# Nanobody mutations against a Fusobacterium YcaO domain-containing protein

The target is a YcaO domain-containing protein from Fusobacterium, possibly a single domain of it: MEEQSILNYCIKNFLKNYNTQPRFKASVDSKYIEVELFFSQGDLNPISVGFCSNYNSLNEGYCTAAINAFKNLDSSLLP

The starting binder is a nanobody (VHH), with both chains numbered sequentially: QVQLQESGGGLVQPGGSLRLSCAASGTIRGLDHAGWYRQAPGKERELVASIVNDGEKYYAESVEGRFTISRDNVKNTLYLQMNSLKPEDTAMYYCRDYRTFSWGQGTQVTVSS

Folding the sequences together gives this model.
């Protein structure tokens, strides 16, 4: 729940700064979740990547990995 | 812009070891966020290991405990130490820079008796 609020904040800031909605591609392994961040749907290359391990739920893991992708792109996007 | 050169692949028996290297040129930042991927014939390219942020490491379940990712920031080189190799590890191995998302050309690893 707290992770979702942080993610929503990052998405809003991304929209302000880049004038587009972020796009995500997630990959799940039993040890981690990987989230790639893109400027546009259909782009071949992401602009950032984030990871999460040791999550309590799949949703928490996805949110945390996505937050980390925003952080790795530009930490000012976080609250 | 950045060029990545993988090396260290080869033919090895099951239980053997190999150390892969990925040297980066064309950037002064080096490989501070990067990962190793592999692709077996007819399969999708999959993440093997990554090192990000202040040295946080992530491993696929299939290689955890057997493979170790590391980097040398002075040499701009990413390493993958592969121990206890199995036939299922046979694949083309690629490094990927997470700043440019460039790929190397790959180095073949073949584990066969």
């Amino acid at each position: 729940m707290e992770e979702q609020s942080i993610l929503n904040y990052c998405i809003k800031n991304f929209l302000k700064n880049y004038n587009t909605q972020p796009r995500f591609k997630a990959s799940v392994d039993s040890k981690y979740i990987e989230v790639e961040l893109f400027f546009s749907q259909g782009d071949l290359n992401p602009i950032s990547v984030g990871f999460c391990s040791n999550y309590n739920s799949l949703n928490e893991g996805y949110c945390t990995a996505a937050i980390n992708a925003f952080k790795n792109l530009d930490s000012s996007l976080l609250p | 812009q950045v060029q990545l050169q993988e090396s260290g692949g080869g033919l090895v028996q099951p239980g053997g070891s190999l150390r892969l290297s990925c040297a980066a040129s064309g950037t002064i930042r080096g490989l501070d966020h990067a990962g190793w991927y592999r692709q077996a014939p007819g399969k999708e390219r999959e993440l093997v290991a990554s090192i990000v942020n202040d040295g946080e490491k992530y491993y696929a379940e299939s290689v955890e405990g057997r493979f170790t990712i590391s980097r040398d920031n002075v040499k701009n080189t990413l390493y993958l130490q592969m121990n206890s190799l199995k036939p299922e590890d046979t694949a083309m191995y690629y490094c990927r820079d997470y700043r440019t998302f460039s790929w190397g050309q790959g180095t073949q690893v073949t584990v066969s008796s």

Every structure and binding effect described here is computed; none has been measured.

## Step 1: Asn53→Gly + Phe101→Gly

Upon Asn53→Gly + Phe101→Gly, the complex is predicted to form less readily. The binder's Asn53, in CDR2, only grazes target Asn72, but its Phe101, in CDR3, lies along target Pro46, Ile47, Ser48 and Val49, where a loop runs into a strand. The variant has no reliable pose. Stripping a ring from that largely nonpolar stretch is the likelier cause, and the starting design remains the current lead.

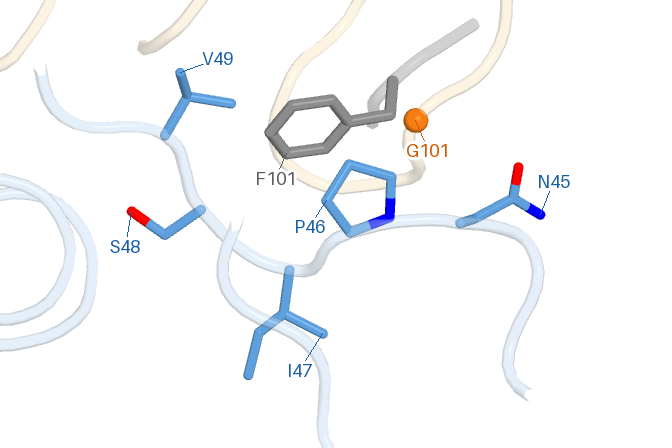
Phe101→Gly beside target Asn45 to Val49, with the old side chain in gray, the new in orange and target residues in blue. Each close-up shows one of several predicted models, with close polar atoms joined by dashes; the description keeps to bonds found in a majority of the models.

## Step 2: Asn53→Gln + Phe101→His

After Asn53→Gln + Phe101→His, the predicted affinity is much lower, and the binder cannot be placed with confidence. Glutamine lengthens a peripheral side chain, while histidine offers a smaller, more polar ring, probably a poor partner for the target's proline, isoleucine and valine.

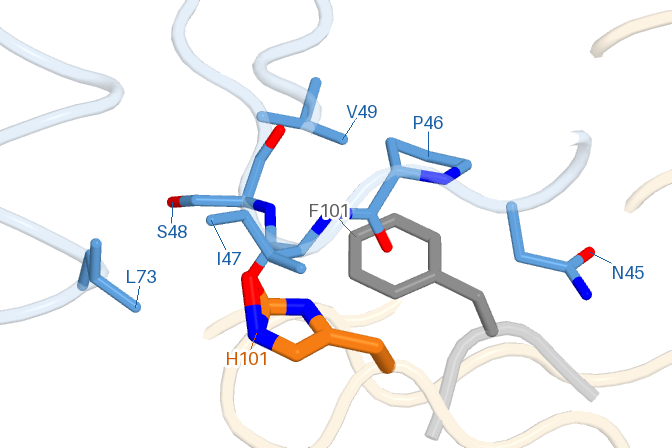
Phe101→His with target Asn45 to Val49 and Leu73.

## Step 3: Tyr98→Leu + Phe101→Ile

For Tyr98→Leu + Phe101→Ile, the result is a large predicted loss relative to the current lead. The binder's Tyr98, also in CDR3, rests against target Val49 and Phe51. Both replacements are hydrophobic, yet no dependable pose emerges, which suggests that branched chains cannot stand in for at least one of these flat rings.

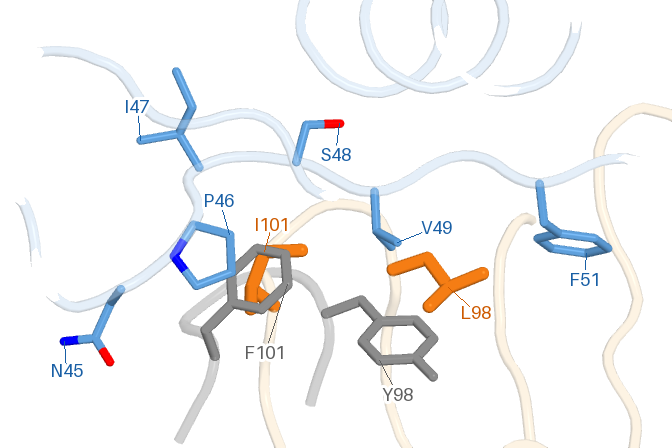
Tyr98→Leu + Phe101→Ile with target Asn45 to Val49 and Phe51.

## Step 4: Ser50→Val + Phe101→Trp

Next comes Ser50→Val + Phe101→Trp, and the predicted verdict is a loss. The binder's Ser50, in CDR2, sits against target Phe51. Both mutations add nonpolar bulk where the chains already touch, so crowding is plausible, though the pose is too uncertain to show it.

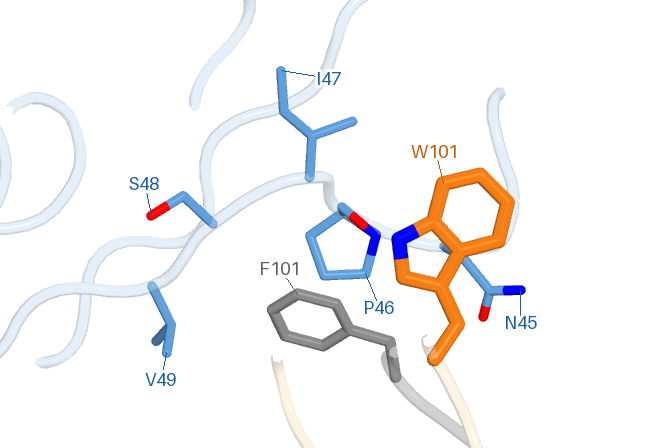
Phe101→Trp, laid onto the earlier design's pose, with target Asn45 to Val49.

## Step 5: Val52→Tyr + Tyr58→Trp

It seems that Val52→Tyr + Tyr58→Trp is strongly unfavorable to predicted binding. In the binder's CDR2, Val52 touches target Phe51, and Tyr58 covers Phe51, Cys52 and Ser53. The variant finds no convincing placement, perhaps because two enlarged side chains compete for room around the same target ring.

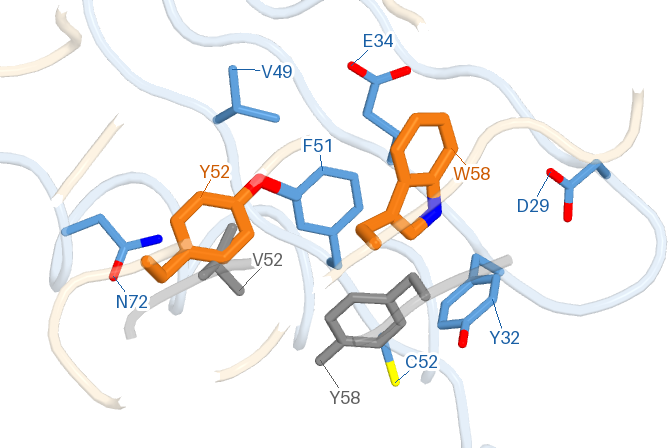
Val52→Tyr + Tyr58→Trp with target residues including Tyr32, Val49, Phe51 and Cys52.

## Step 6: Asn53→Ser + Tyr58→Phe

With Asn53→Ser + Tyr58→Phe, the modelled complex forms more readily. The binder's Phe58 covers target Phe51, Cys52 and Ser53 just as tyrosine did, so the hydroxyl appears dispensable. Ser53 in the binder makes no lasting contact, giving up asparagine's light touch on target Asn72. Elsewhere, the binder's framework Tyr37 gains a hydrogen bond to target Glu34.

A slight resettling of the binder could explain the gain, but neither mutation can take the credit alone. Both are carried forward in the current lead.

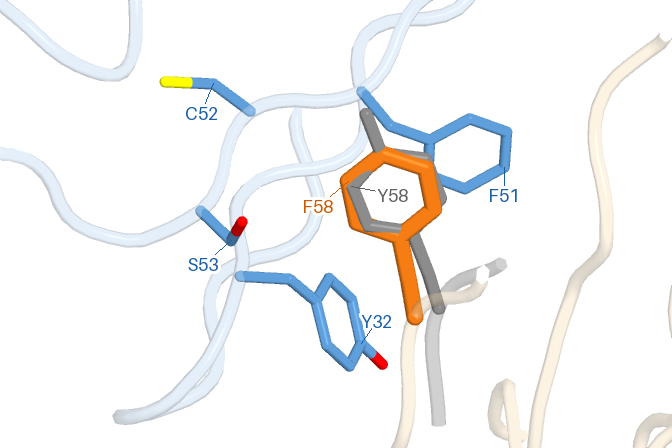
Tyr58→Phe with target Tyr32, Phe51, Cys52 and Ser53.

## Step 7: Phe58→Tyr + Phe101→Thr

After Phe58→Tyr + Phe101→Thr, the computed affinity is far lower, with no trustworthy pose. Tyrosine at binder position 58 was compatible with docking in the starting design, so suspicion falls mainly on threonine, which is short and partly polar for covering target Pro46 to Val49.

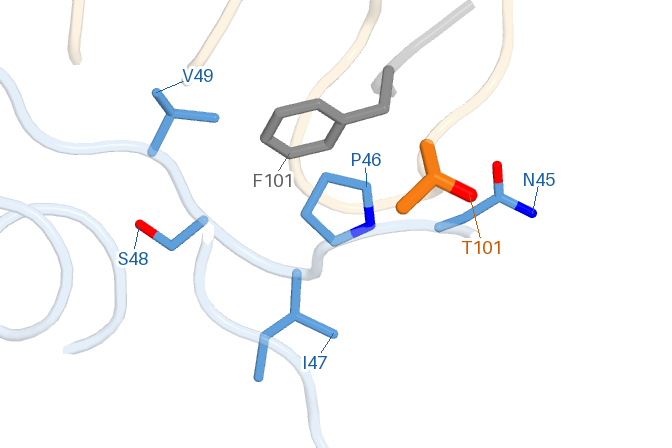
Phe101→Thr with target Asn45 to Val49.

## Step 8: Val52→Ile + Tyr59→Lys

The Val52→Ile + Tyr59→Lys variant shows a large drop in predicted binding, and its placement is uncertain. Isoleucine adds a carbon where the binder meets target Phe51. The binder's Tyr59, in CDR2, only brushes target Asp29, Lys31 and Tyr32, and lysine there trades a ring for a positive charge near both an acid and a base. Either mutation could be responsible.

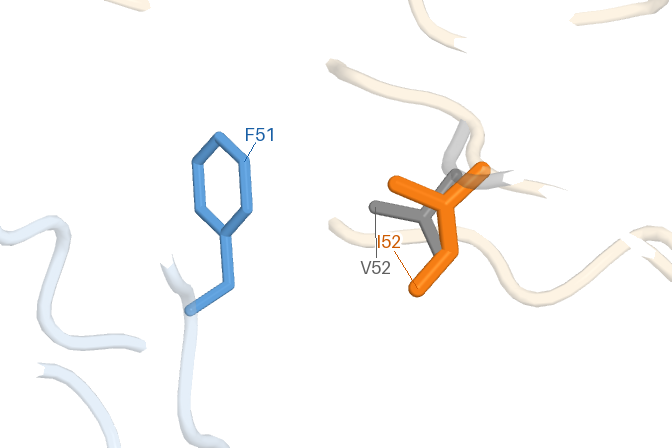
Val52→Ile, laid onto the earlier design's pose, with target Phe51.

## Step 9: Ser50→Tyr + Phe101→Met

For Ser50→Tyr + Phe101→Met, the computed verdict is a heavy loss. No reliable complex emerges. Methionine is hydrophobic and flexible enough that it might follow target Pro46 to Val49, whereas tyrosine puts a whole ring where a serine already reaches target Phe51, and may simply not fit.

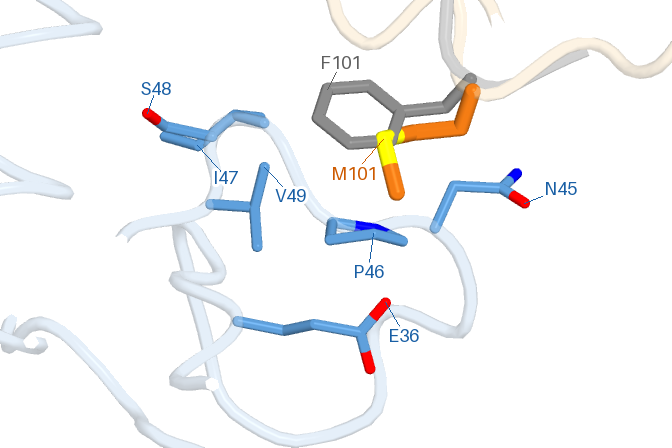
Phe101→Met with target Glu36 and Asn45 to Val49.

## Step 10: Arg96→Leu + Phe101→Met

Placed in the current lead, Arg96→Leu + Phe101→Met appears very unfavorable to modelled binding. The binder's Arg96, in CDR3, forms a salt bridge with target Glu36 and leans on Pro46. Leucine cannot pair with the carboxylate, and losing that pairing along with the Phe101 ring may be why the binder has no settled position.

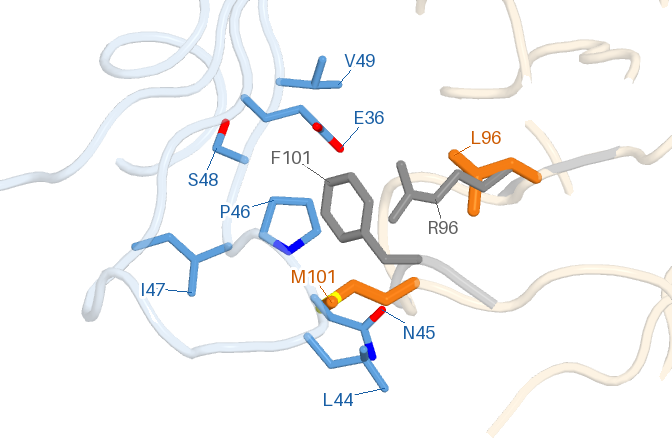
Arg96→Leu + Phe101→Met, laid onto the earlier design's pose, with target Glu36 and Leu44 to Val49.

## Step 11: Arg29→Ser + Tyr59→Trp

Upon Arg29→Ser + Tyr59→Trp, the complex is predicted to form much more readily. The contacts do not explain this. Binder position 29, in CDR1, has no persistent contact as either arginine or serine, and Trp59 skims target Asp29, Lys31 and Tyr32 as lightly as tyrosine did.

Removing a positive charge or steadying CDR2 with a larger ring might help indirectly, but that is conjecture. Both mutations join the current lead.

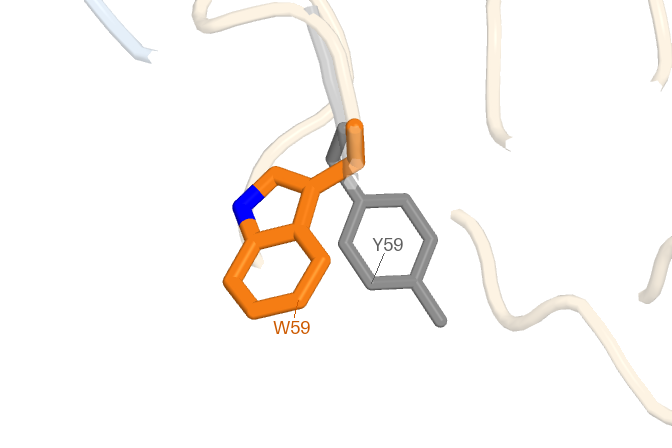
Tyr59→Trp, with no target residue close enough to be drawn.

## Step 12: Phe58→Leu + Arg96→Gly

After Phe58→Leu + Arg96→Gly, the expected affinity is much lower and the pose becomes unreliable. The binder gives up both its ring over target Phe51, Cys52 and Ser53 and its salt bridge to Glu36. Glycine may also loosen the base of CDR3, so several causes are possible.

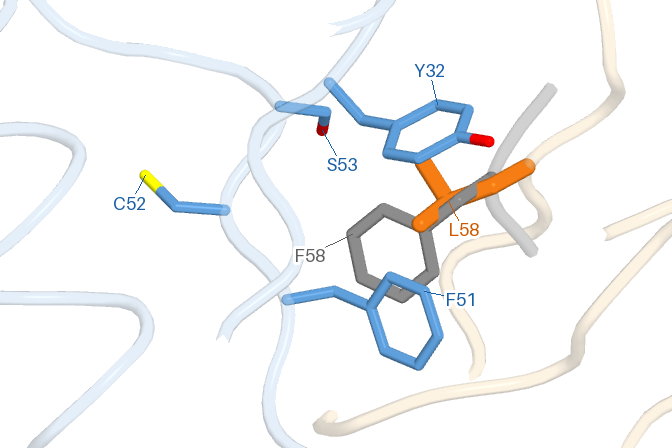
Phe58→Leu with target Tyr32, Phe51, Cys52 and Ser53.

## Step 13: Ser50→Phe + Phe101→Tyr

For Ser50→Phe + Phe101→Tyr, predicted binding falls far below that of the current lead, with no credible pose. Tyrosine keeps the ring that meets target Pro46 to Val49 and adds only a hydroxyl. The more drastic change is at binder position 50, where a ring may again overfill the space beside target Phe51.

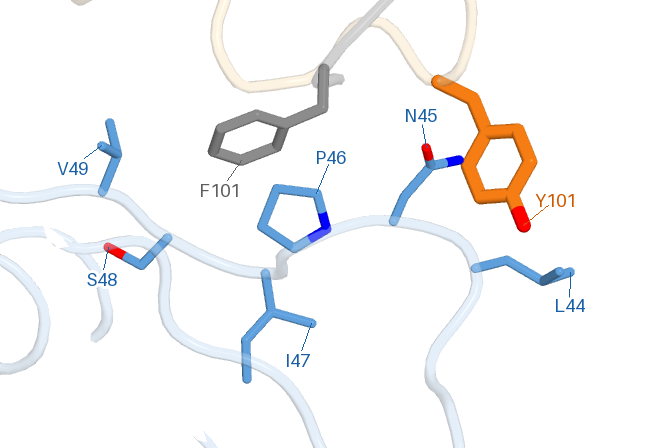
Phe101→Tyr, laid onto the earlier design's pose, with target Leu44 to Val49.

## Step 14: Ser50→Leu + Arg96→Asn

Next is Ser50→Leu + Arg96→Asn, where the predicted verdict is a large loss. The binder cannot be positioned reliably. Asparagine is polar but lacks arginine's charge and reach toward target Glu36, while leucine adds bulk against target Phe51. So this pair can lose heavily even with the binder's Phe101 intact.

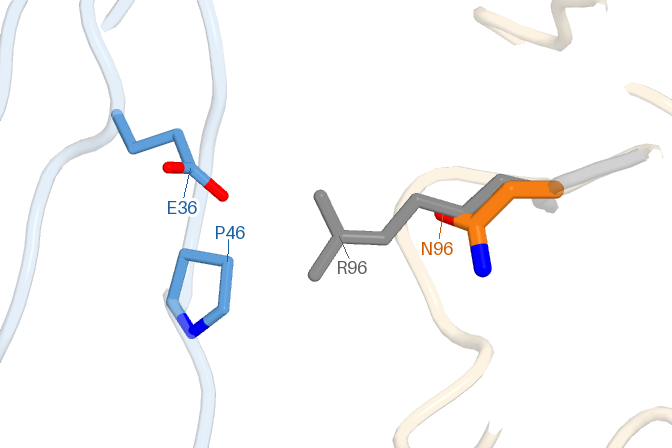
Arg96→Asn, laid onto the earlier design's pose, with target Glu36 and Pro46.

## Step 15: His33→Gln + Phe101→Met

It seems that His33→Gln + Phe101→Met is unfavorable to predicted binding. Here there is a pose to read. The binder's Gln33, in CDR1, grazes Asn72 on a target helix as histidine did, and Met101 still lies along target Pro46 to Val49.

However, the binder's Val52 loses contact with target Phe51, and its Arg96 with Pro46. Reaching the same residues at the mutated sites apparently does not guarantee the same fit around them.

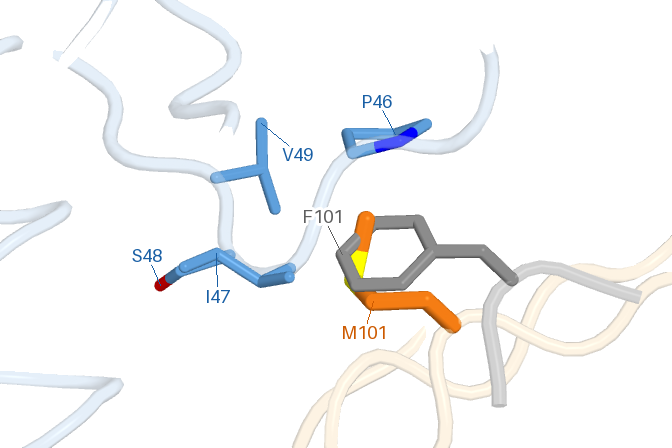
Phe101→Met with target Pro46, Ile47, Ser48 and Val49.

## Step 16: Phe58→Trp + Phe101→Ile

With Phe58→Trp + Phe101→Ile, the modelled complex forms far less readily and has no well-defined pose. Tryptophan may be too broad for the site over target Phe51 to Ser53, and isoleucine too compact for Pro46 to Val49. Each has appeared in an earlier large loss, though never alone.

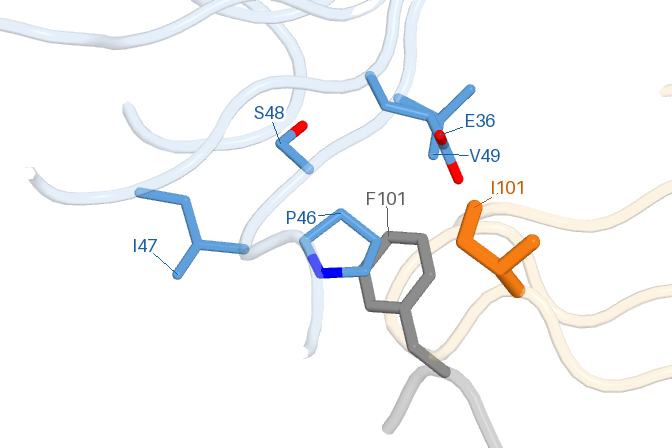
Phe101→Ile with target Glu36 and Pro46 to Val49.

## Step 17: Ser50→Phe + Trp59→Ile

After Ser50→Phe + Trp59→Ile, the predicted affinity is sharply lower, and no dependable placement is found. The binder's CDR3 is untouched, which strengthens the suspicion that a ring at position 50 crowds target Phe51. Losing the binder's Trp59 may contribute too, despite its faint contact with target Asp29, Lys31 and Tyr32.

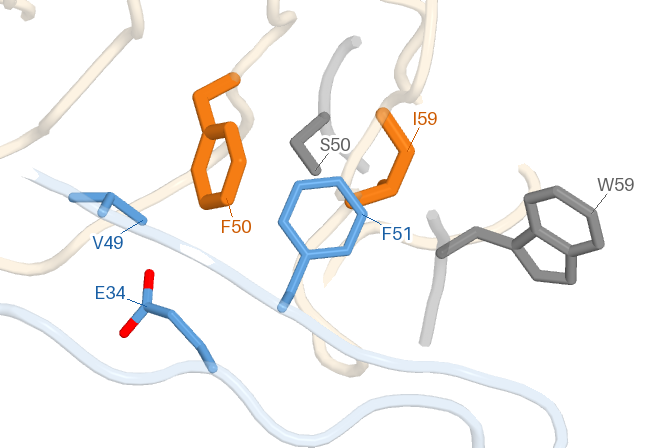
Ser50→Phe + Trp59→Ile with target Glu34, Val49 and Phe51.

## Step 18: His33→Phe + Phe101→Met

The His33→Phe + Phe101→Met variant gives a predicted loss against the current lead. The binder's Phe33 now presses on target Val49 and Asn72, and Met101 keeps the contacts along Pro46 to Val49, so the added packing does not make for a better design.

As in step 15, the binder's Arg96 comes away from target Pro46. Methionine is the shared mutation, hinting that the Phe101 ring helps organize this part of the interface.

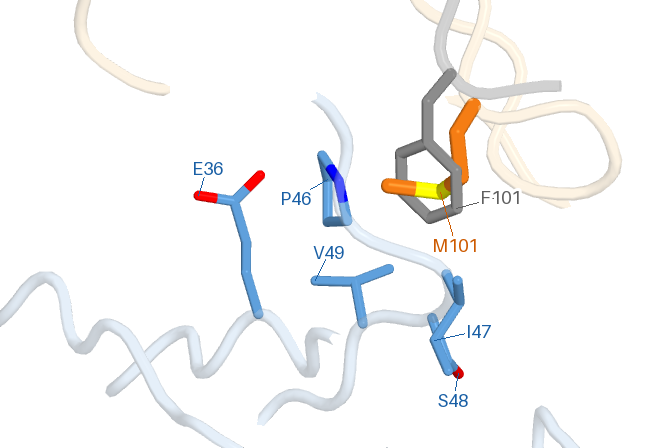
Phe101→Met with target Glu36 and Pro46 to Val49.

## Step 19: Phe58→Tyr + Tyr98→Gly

For Phe58→Tyr + Tyr98→Gly, the computed verdict is a steep loss, with the pose left uncertain. Tyrosine restores the binder's original residue over target Phe51 to Ser53, a modest change. Glycine removes the whole side chain that spans target Val49 and Phe51, and is the more probable cause.

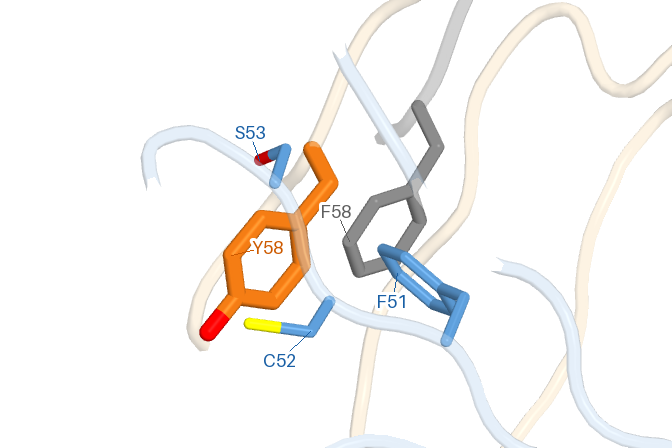
Phe58→Tyr with target Phe51, Cys52 and Ser53.

## Arg29→Ser + Asn53→Ser + Tyr58→Phe + Tyr59→Trp

The best design overall combines the mutations of steps 6 and 11. It is predicted to bind far better than the starting nanobody, and its interface is modelled with confidence.

Its sequence is: QVQLQESGGGLVQPGGSLRLSCAASGTISGLDHAGWYRQAPGKERELVASIVSDGEKFWAESVEGRFTISRDNVKNTLYLQMNSLKPEDTAMYYCRDYRTFSWGQGTQVTVSS

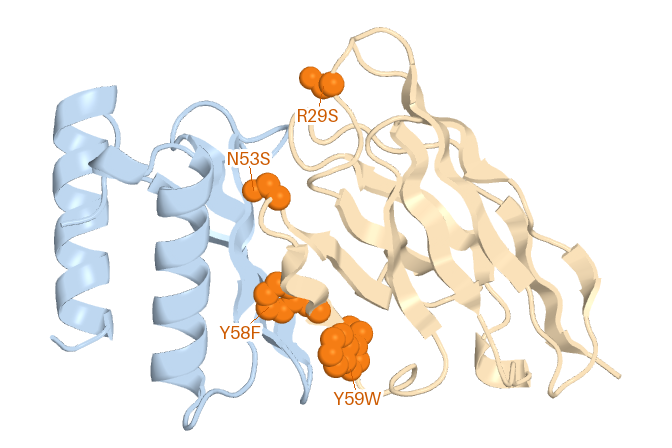
The whole final complex, with the target in pale blue, the binder in pale orange and the side chains that differ from the start as orange spheres.

## What this target wants from a binder

The predictions favor close, largely aromatic packing along the target's Pro46 to Ser53. Target Phe51 is the hub, surrounded by the binder's Leu47, Ser50, Val52, Phe58 and Tyr98, with framework Leu47 also touching target Tyr32. The preferred arrangement has a small side chain at binder position 50, valine at 52, phenylalanine at 58 and tyrosine at 98, with Phe101 covering target Pro46 to Val49.

Around this packing, the models favor matched polar partners. The binder's Arg96 pairs with target Glu36, and its Tyr37 hydrogen-bonds to Glu34. In the framework, Glu61 hydrogen-bonds to target Ser30 and, through a backbone bond, to Asp29, while Glu64 forms a salt bridge with target Lys31. Those three framework positions were never varied, so their value is inferred from the structure.

The predictions argue against enlarging binder positions 50 or 52, removing the charge at 96, replacing Tyr98 or Phe101, or putting leucine or tryptophan at 58. They favor keeping the existing contacts, trimming the hydroxyl at 58, and carrying Ser29, Ser53 and Trp59 at the margins. Every mutation was tested as part of a pair, so each single-position preference remains an inference.